# Designing a nanobody against a phage tail protein

An aspartate on one helix of the target, a phage tail protein, is the most distinctive residue of this site: CDR1, CDR2 and CDR3, the binding loops of the starting nanobody, all converge on it. Every structure here is computed, and every statement about binding is drawn from those predictions rather than from measurement.

Target sequence: MKIKVSQLSNRVHEVKRSNRNMEKMYDLQLMMAKADDIADMEPVEIIKIQRDMLHDSIDFLTTVLGLNKQETEKLGDLEFADTIQAVNYTFERMMGMSDEDIDLAAKKQDASKSKD

Starting nanobody: QVQLQESGGGTVQPGGSLKLSCSAAPEDAPKFKMVGWFRQAPGQEREFVAGIRRAFSVTYYADSVKGRFTISRDNAMNAVYLQMNSVKAEDTAVYYCAAVTRTVLRPRAELMEYWGQGTQVTVSS

Structure prediction before any mutation:
């Protein structure tokens, strides 16, 4: 599939829904769920989870999108919130949502939508 | 039963500021993985305003409020705040707090499990 991630560049990325890429997506989703469950625990554990989440997010985007050098440098300069927005968008596209589906979901409450 | 309490609503002049609060009991608030603010004006559909993820306090904003509104969290108070600055007439609505206890990608209304009763915000000159 073709994905454009505006936080990184205007380049169109060819993303395969290969077993390898889907496994990376699921692993990062599991990390996000783990972070939600233990985010208020011991401060050292929170720091470790934050670091691991950042590392895994960068690795996911770099690998799945096939980032070039300029995009990799841009990713390293993003604030974490922007990195998570790029991850969420990439997840939605890899799970089968179109850009139109994502835009409609963001703008209205979807009382009548059945695709989700 | 989980109860969300909104407060801080009221009347404000255009260009003014208002701070909304959403709180829950100490046994409930730690379970929320996403908290969001939504609003509904008369005759319109409820729309997303802002949201905050428990993990890393990642924030989400509707385009219509970016740069004017700020969502924040205070774990000590078991509360989430919506700071509304530079308010406009179109911000007039009932504001609802909502929360979900499972991991979600974005704060969407259909994913929220618990809702507050709402607090009125009126922007008038």
């Amino acid at each position: 599939m073709k994905i454009k991630v505006s936080q990184l560049s205007n380049r169109v990325h060819e993303v395969k829904r290969s077993n390898r890429n889907m496994e990376k997506m699921y692993d990062l989703q599991l990390m996000m769920a783990k972070a939600d469950d233990i985010a208020d625990m011991e401060p050292v554990e929170i720091i470790k989870i934050q670091r691991d989440m950042l590392h895994d997010s960068i690795d996911f985007l770099t690998t799945v999108l096939g980032l070039n050098k300029q995009e990799t440098e841009k990713l390293g300069d993003l604030e974490f919130a922007d990195t998570i927005q790029a991850v969420n968008y990439t997840f939605e596209r890899m799970m089968g949502m179109s850009d139109e589906d994502i835009d409609l979901a963001a703008k209205k409450q979807d009382a009548s939508k059945s695709k989700d | 039963q989980v109860q969300l309490q909104e407060s801080g609503g009221g009347t404000v002049q255009p260009g003014g500021s208002l701070k909304l609060s959403c709180s829950a009991a100490p046994e409930d608030a730690p379970k929320f993985k996403m908290v969001g603010w939504f609003r509904q004006a008369p005759g319109q559909e409820r729309e997303f305003v802002a949201g905050i993820r428990r993990a890393f306090s990642v924030t989400y904003y509707a385009d219509s409020v970016k740069g004017r509104f700020t969502i924040s969290r205070d774990n000590a108070m078991n509360a989430v705040y919506l700071q509304m600055n530079s308010v406009k007439a179109e911000d007039t609505a009932v504001y609802y707090c909502a929360a979900v206890t499972r991991t979600v990608l974005r704060p969407r209304a259909e994913l929220m499990e618990y809702w507050g009763q709402g607090t009125q915000v009126t922007v008038s000159s």

Residues are numbered sequentially along each chain, not by an antibody scheme, and the aspartate is target Asp36. At the start, binder Arg53 forms a salt bridge with it, Thr103 and Ala55 hydrogen-bond to it, and Lys33 lies against it. Nearby, binder Phe56 and Val58 cover a largely hydrophobic patch around target Phe80, while CDR3 reaches the helix bearing target Asn88, Phe91 and Glu92. Each mutant is made from the best design so far, called the parent, and is compared with it.

1. With T103V and R108M together in CDR3, the modelled interaction gets weaker. In the parent, binder Thr103 touches target Ala33 and hydrogen-bonds to Asp36, while binder Arg108 rests on target Ala105. The mutant has no reliably predicted placement on the target. Valine resembles threonine in shape but lacks its hydroxyl, so a lost hydrogen bond is a plausible cause, although the effects of the two mutations cannot be separated. Neither is kept.

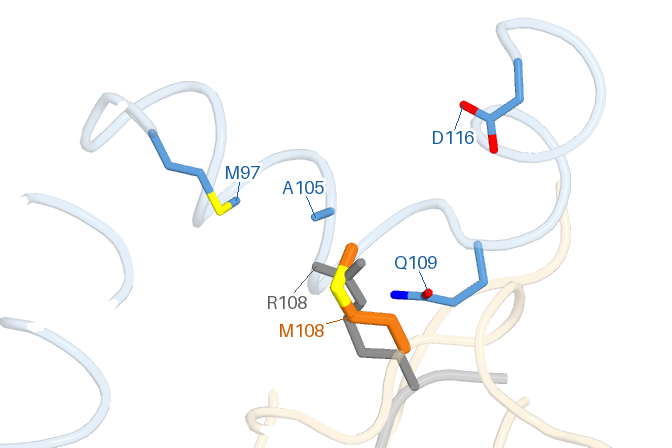
The R108M mutation, with the old side chain in gray, the new one in orange, and target Met97, Ala105, Gln109 and Asp116 in blue. Only one of the repeated predictions is pictured each time, with dashes for its possible hydrogen bonds; the discussion ignores those that don't recur across predictions.

2. The CDR3 pair L105Y and R108N also weakens the modelled interaction. Binder Leu105 lies against target Phe91 and Glu92 and makes a backbone hydrogen bond to Asn88. Tyrosine may be too bulky there, or asparagine at binder position 108 too short to reach target Ala105. The mutant's pose is too uncertain to decide between these ideas, and the parent stays.

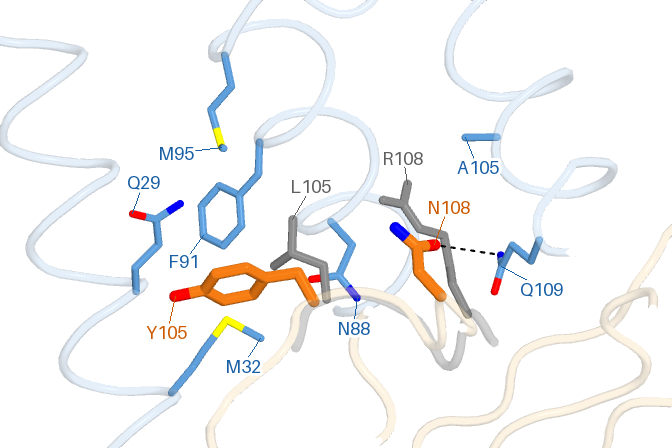
L105Y and R108N, shown with target residues including Asn88, Phe91, Met95 and Ala105.

3. L105N, made alone, gives a weaker modelled interaction, and the nanobody no longer docks convincingly. Asparagine is close to leucine in size, but its polar amide is a poor partner for the ring of target Phe91. The likely inference is that the hydrophobic character of leucine matters here. Leucine is retained.

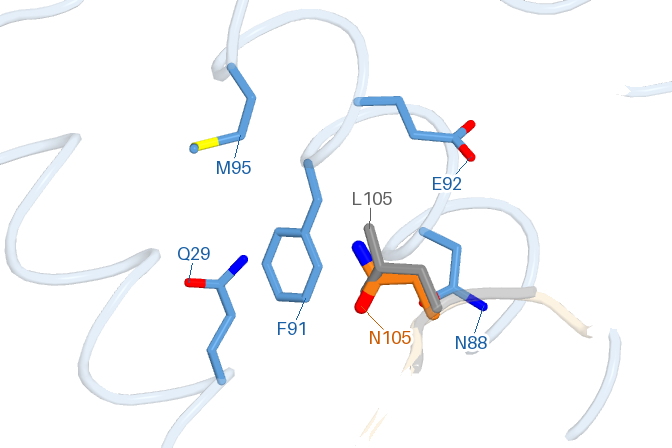
L105N beside target Gln29, Asn88, Phe91, Glu92 and Met95.

4. The modelled interaction weakens with R53E in CDR2, and the mutation is dropped. Binder Arg53 pairs its positive charge with target Asp36, whereas glutamate would bring one carboxylate toward another. No dependable pose emerges, so repulsion is a chemical expectation and cannot be read from the mutant's contacts.

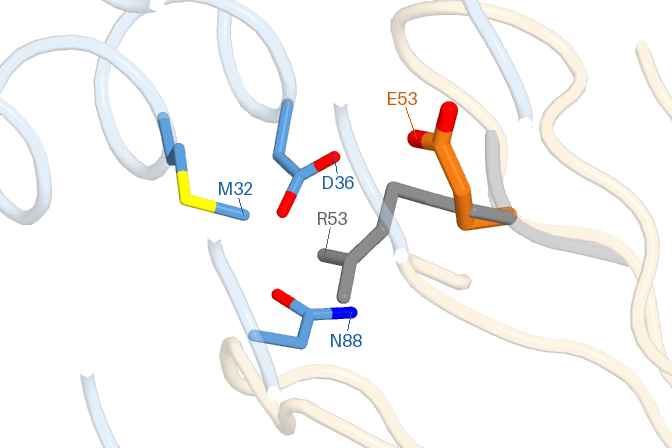
The R53E mutant laid onto the parent's pose, with target Met32, Asp36 and Asn88.

5. With V58I in CDR2 and E110H in CDR3, the modelled interaction gets stronger. Binder Ile58 meets target Phe80, Ala81 and Ile84, just as valine does, and its extra carbon may fill the space better. Binder Glu110 has no lasting contact, while the histidine grazes target Asp110 and Lys113, so removing a negative charge near that aspartate may also help. Neither mutation can be credited alone, and the gain comes although binder Arg54 loses its salt bridge to target Asp40. This double mutant becomes the parent.

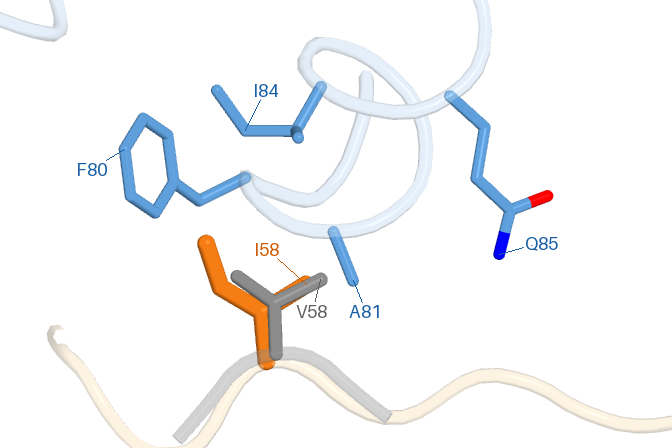
V58I with target Phe80, Ala81, Ile84 and Gln85.

6. R106Q in CDR3 makes the modelled interaction much weaker. In the parent, binder Arg106 lies along target Glu92 and forms a salt bridge with it, but the mutant cannot be placed with confidence. Glutamine can still form hydrogen bonds, yet it is shorter and neutral, which suggests that this position needs charge, reach or both. Arginine stays.

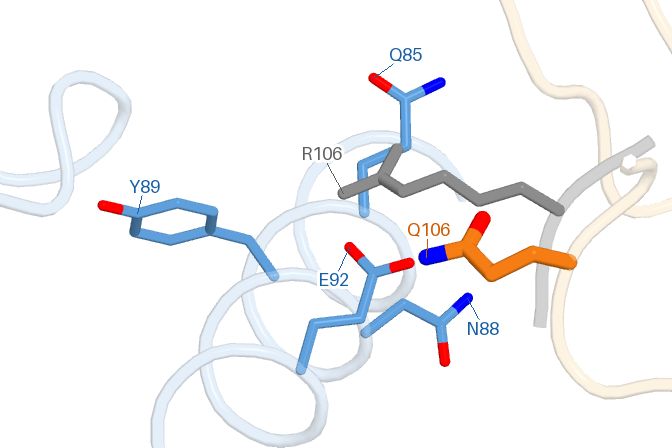
R106Q near target Gln85, Asn88, Tyr89 and Glu92.

7. After F56P in CDR2, the modelled interaction is far weaker. The ring of binder Phe56 nestles among target Ala35, Ile38, Ile49, Gln50, Met53 and Phe80, a mostly nonpolar pocket. Proline is too small to fill the same space, and it constrains the backbone of the loop. Either effect could explain why the mutant finds no settled pose, and it is discarded.

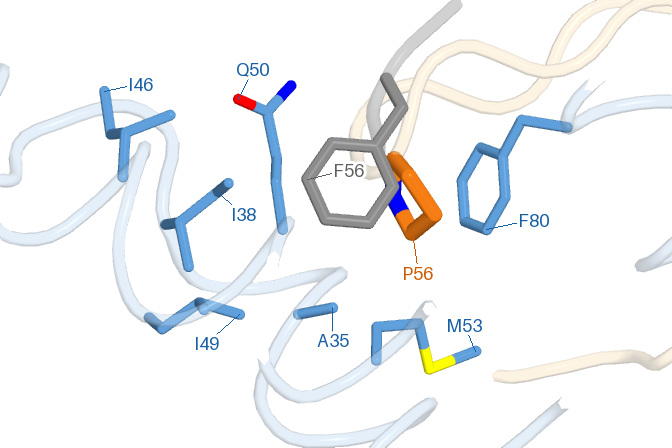
The F56P mutant superposed on the parent's pose, with target residues including Ala35, Ile49, Met53 and Phe80.

8. Combining R53Q and F56L in CDR2 sharply weakens the modelled interaction and leaves the docking uncertain. Glutamine cannot reproduce the salt bridge to target Asp36, and leucine, though hydrophobic, offers the pocket less surface than phenylalanine. Because both change at once, this mutant does not show whether leucine alone would be tolerated. The parent is unchanged.

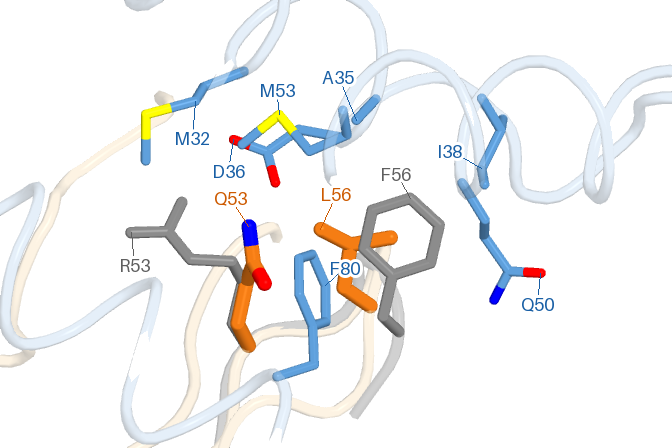
R53Q and F56L laid onto the parent's pose, with target residues including Asp36, Ile38, Met53 and Phe80.

9. L105R in CDR3 yields a much weaker modelled interaction, with no trustworthy pose. In this parent, binder Leu105 sits against target Asn88 and Phe91, and arginine would put a long, charged side chain on that surface. Alongside the asparagine and tyrosine mutants, the latter complicated by a second mutation, this suggests a preference for a nonpolar side chain of moderate size. Leucine again remains.

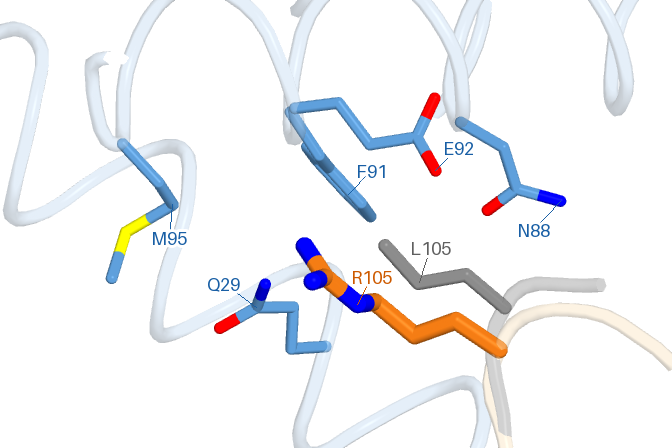
L105R among target Gln29, Asn88, Phe91, Glu92 and Met95.

10. R108Y in CDR3 strengthens the modelled interaction. In the current parent, binder Arg108 forms a salt bridge with target Glu92 and touches Ala105. Tyrosine hydrogen-bonds to the same glutamate and lies across target Ala105 and Ala106. A flat ring with a polar tip seems to suit small nonpolar residues next to an acid, a combination that neither the earlier methionine nor the asparagine offers. CDR2 may contribute as well: binder Arg53 now touches target Met32, binder Arg54 regains its salt bridge to target Asp40, and binder Ala55 recovers a backbone hydrogen bond to target Asp36. The mutation is carried forward.

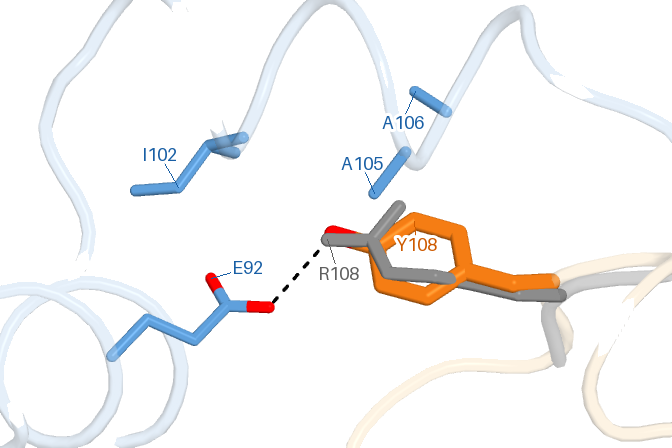
R108Y with target Glu92, Ile102, Ala105 and Ala106.

11. The modelled interaction gets stronger with T103S in CDR3. Serine lacks the methyl group of threonine but preserves both the contact with target Ala33 and the hydrogen bond to Asp36. Elsewhere, binder Arg54 leaves target Ala39 and Asp40 to lie against Asp36, and binder Arg53 loses touch with target Met32. A smaller side chain may let the loops settle more easily around the aspartate, but the contacts do not clearly explain the gain. This mutant is the new parent.

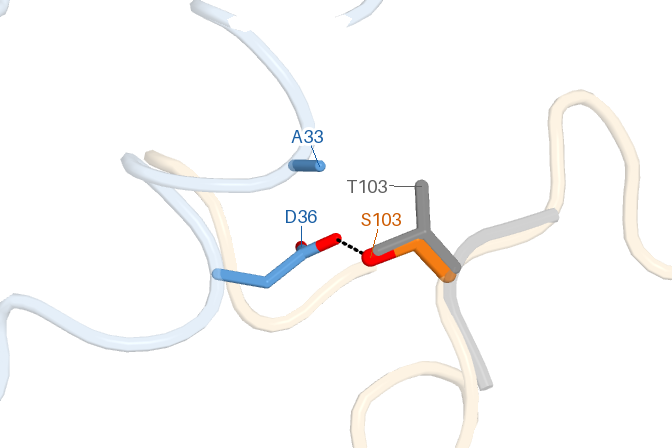
T103S beside target Ala33 and Asp36.

12. Y114K in CDR3 leaves the modelled interaction about the same. Neither tyrosine nor lysine makes a persistent contact with the target, which probably explains why so large a change in chemistry has so little effect. The parent keeps its tyrosine.

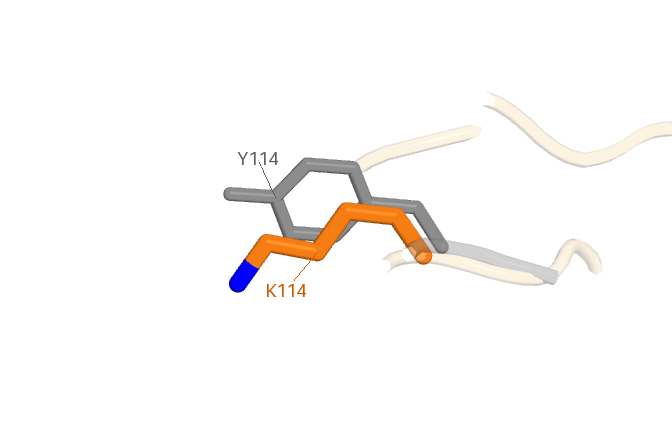
Y114K, with no target residue close enough to be drawn.

13. With R53N in CDR2, the modelled interaction becomes far weaker and the nanobody's placement unreliable. Asparagine is short and neutral, so it cannot replace the salt bridge to target Asp36. Unlike R53E, it introduces no repelling charge, which implies that losing arginine is harmful in itself. The mutation is not kept.

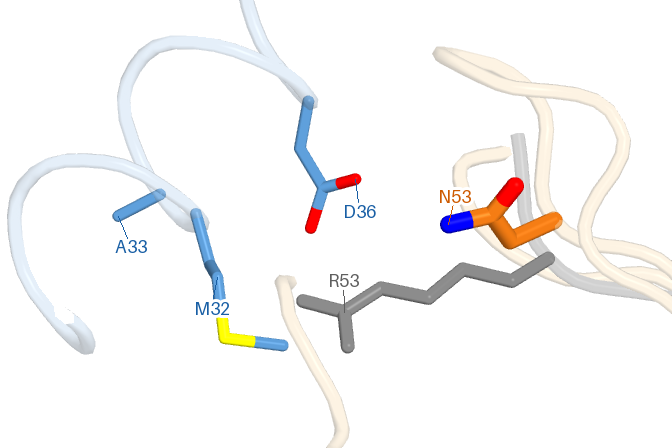
R53N near target Met32, Ala33 and Asp36.

14. P30S in CDR1 makes no appreciable difference to the modelled interaction. Binder position 30 has no stable contact with the target as either proline or serine, and any added freedom in the loop appears to matter little. The parent stays as it is.

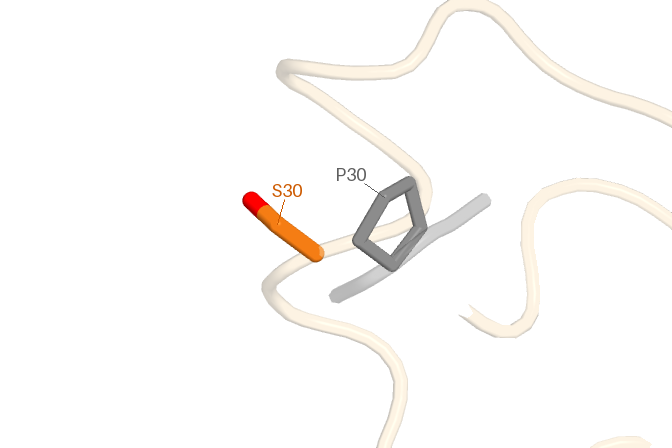
P30S, with no target residue near enough to appear.

15. S103N in CDR3 weakens the modelled interaction. Like serine, asparagine touches target Ala33 and hydrogen-bonds to Asp36, and binder Phe56 even gains a contact with target Ile38, so the contacts alone do not account for the result. Since serine outperforms both threonine and asparagine, the position may favor the smallest side chain that can donate this hydrogen bond. Serine is retained.

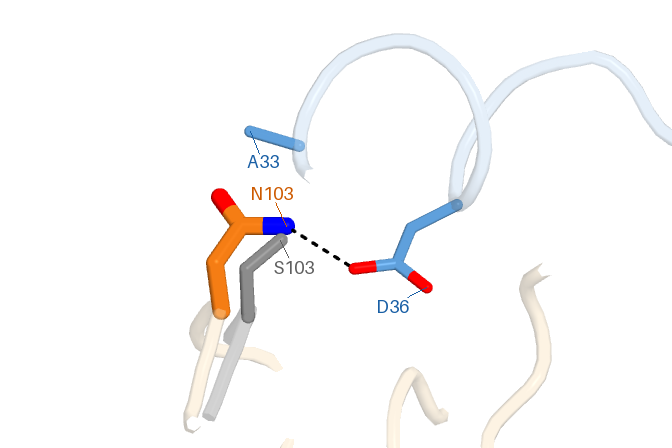
S103N with target Ala33 and Asp36.

16. When R53K in CDR2 accompanies S103N, the modelled interaction gets much weaker. Both parent residues engage target Asp36, and the double mutant has no well-defined pose. S103N alone costs less and preserves the docking, so the further loss points to R53K, at least in this combination. Lysine keeps the positive charge, but may lack the reach and the broad hydrogen-bonding head that arginine presents to a carboxylate. Neither mutation is adopted.

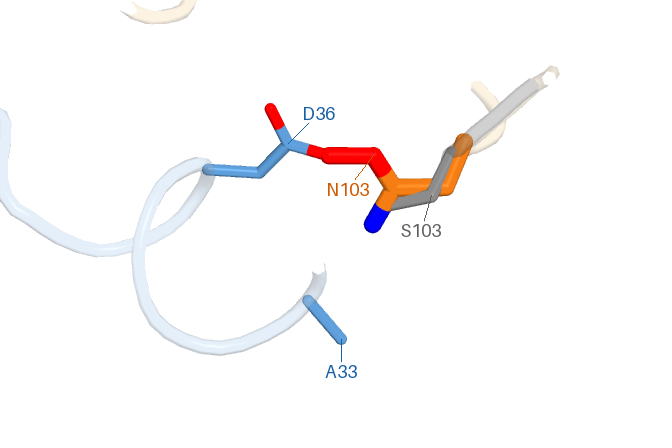
The S103N mutation of the double mutant, beside target Ala33 and Asp36.

17. The CDR2 pair R54M and A55Y greatly weakens the modelled interaction. Binder Arg54 lies against target Asp36 and hydrogen-bonds to its backbone, whereas methionine holds no steady contact. Binder Ala55 fits against target Ala35 and Asp36, with a backbone hydrogen bond to the latter; tyrosine touches Asp36 and Ile38 but lacks that bond. Farther away, binder Arg106 loses its hydrogen bond to target Gln85. The bulky ring may displace the loop, though its effect cannot be separated from the loss of arginine. The parent stands.

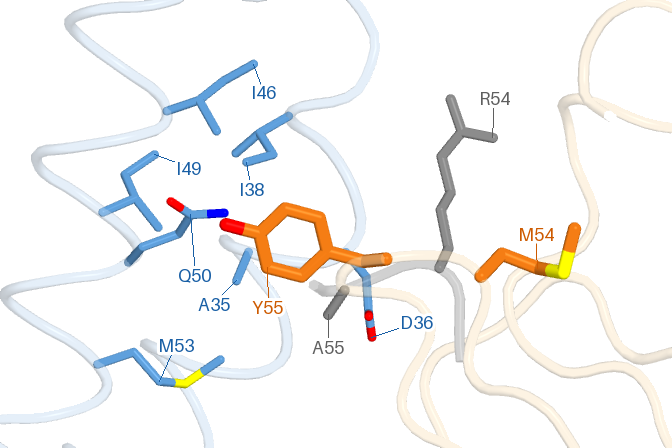
R54M and A55Y, with target residues including Ala35, Asp36, Ile38 and Ile49.

The best design overall is mutant 11, which carries V58I, T103S, R108Y and E110H. Its modelled interaction is far stronger than that of the starting nanobody, and its interface is predicted with moderate confidence.

Final nanobody: QVQLQESGGGTVQPGGSLKLSCSAAPEDAPKFKMVGWFRQAPGQEREFVAGIRRAFSITYYADSVKGRFTISRDNAMNAVYLQMNSVKAEDTAVYYCAAVTRSVLRPYAHLMEYWGQGTQVTVSS

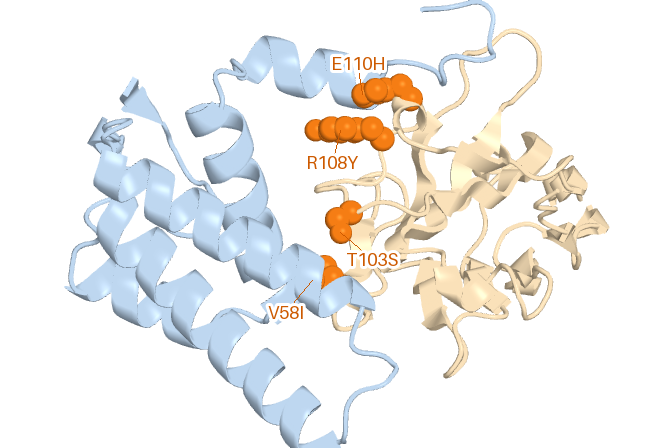
The whole final complex, with the target in pale blue, the binder in pale orange and the side chains that differ from the start as orange spheres.

The predictions favor a binder that surrounds target Asp36 with well-fitted polar partners. That means arginine at binder position 53 for the salt bridge and a small hydrogen-bond donor at 103, where serine is the best of those tried. Binder Arg54 and Ala55, tested only as a pair, sit close against the same aspartate.

On the nonpolar surfaces, the predictions favor phenylalanine at binder position 56, in the pocket lined by target Ile49, Met53 and Phe80, and leucine at binder position 105, against target Phe91. Target Glu92 is best served by binder Arg106 together with Tyr108, whose ring also covers target Ala105 and Ala106. Binder Ile58 and His110 are favored jointly, the first resting on target Phe80 and Ile84 and the second, in the final complex, on target Ala105 and Lys108.

The changes to avoid in the binder, by these predictions, are replacing Arg53, probably even with lysine, neutralizing Arg106, putting proline at 56, placing a polar or charged side chain at 105, and combining methionine at 54 with a bulky ring at 55. The mutations tried at binder positions 30 and 114, which make no steady contact with the target, bring no predicted benefit.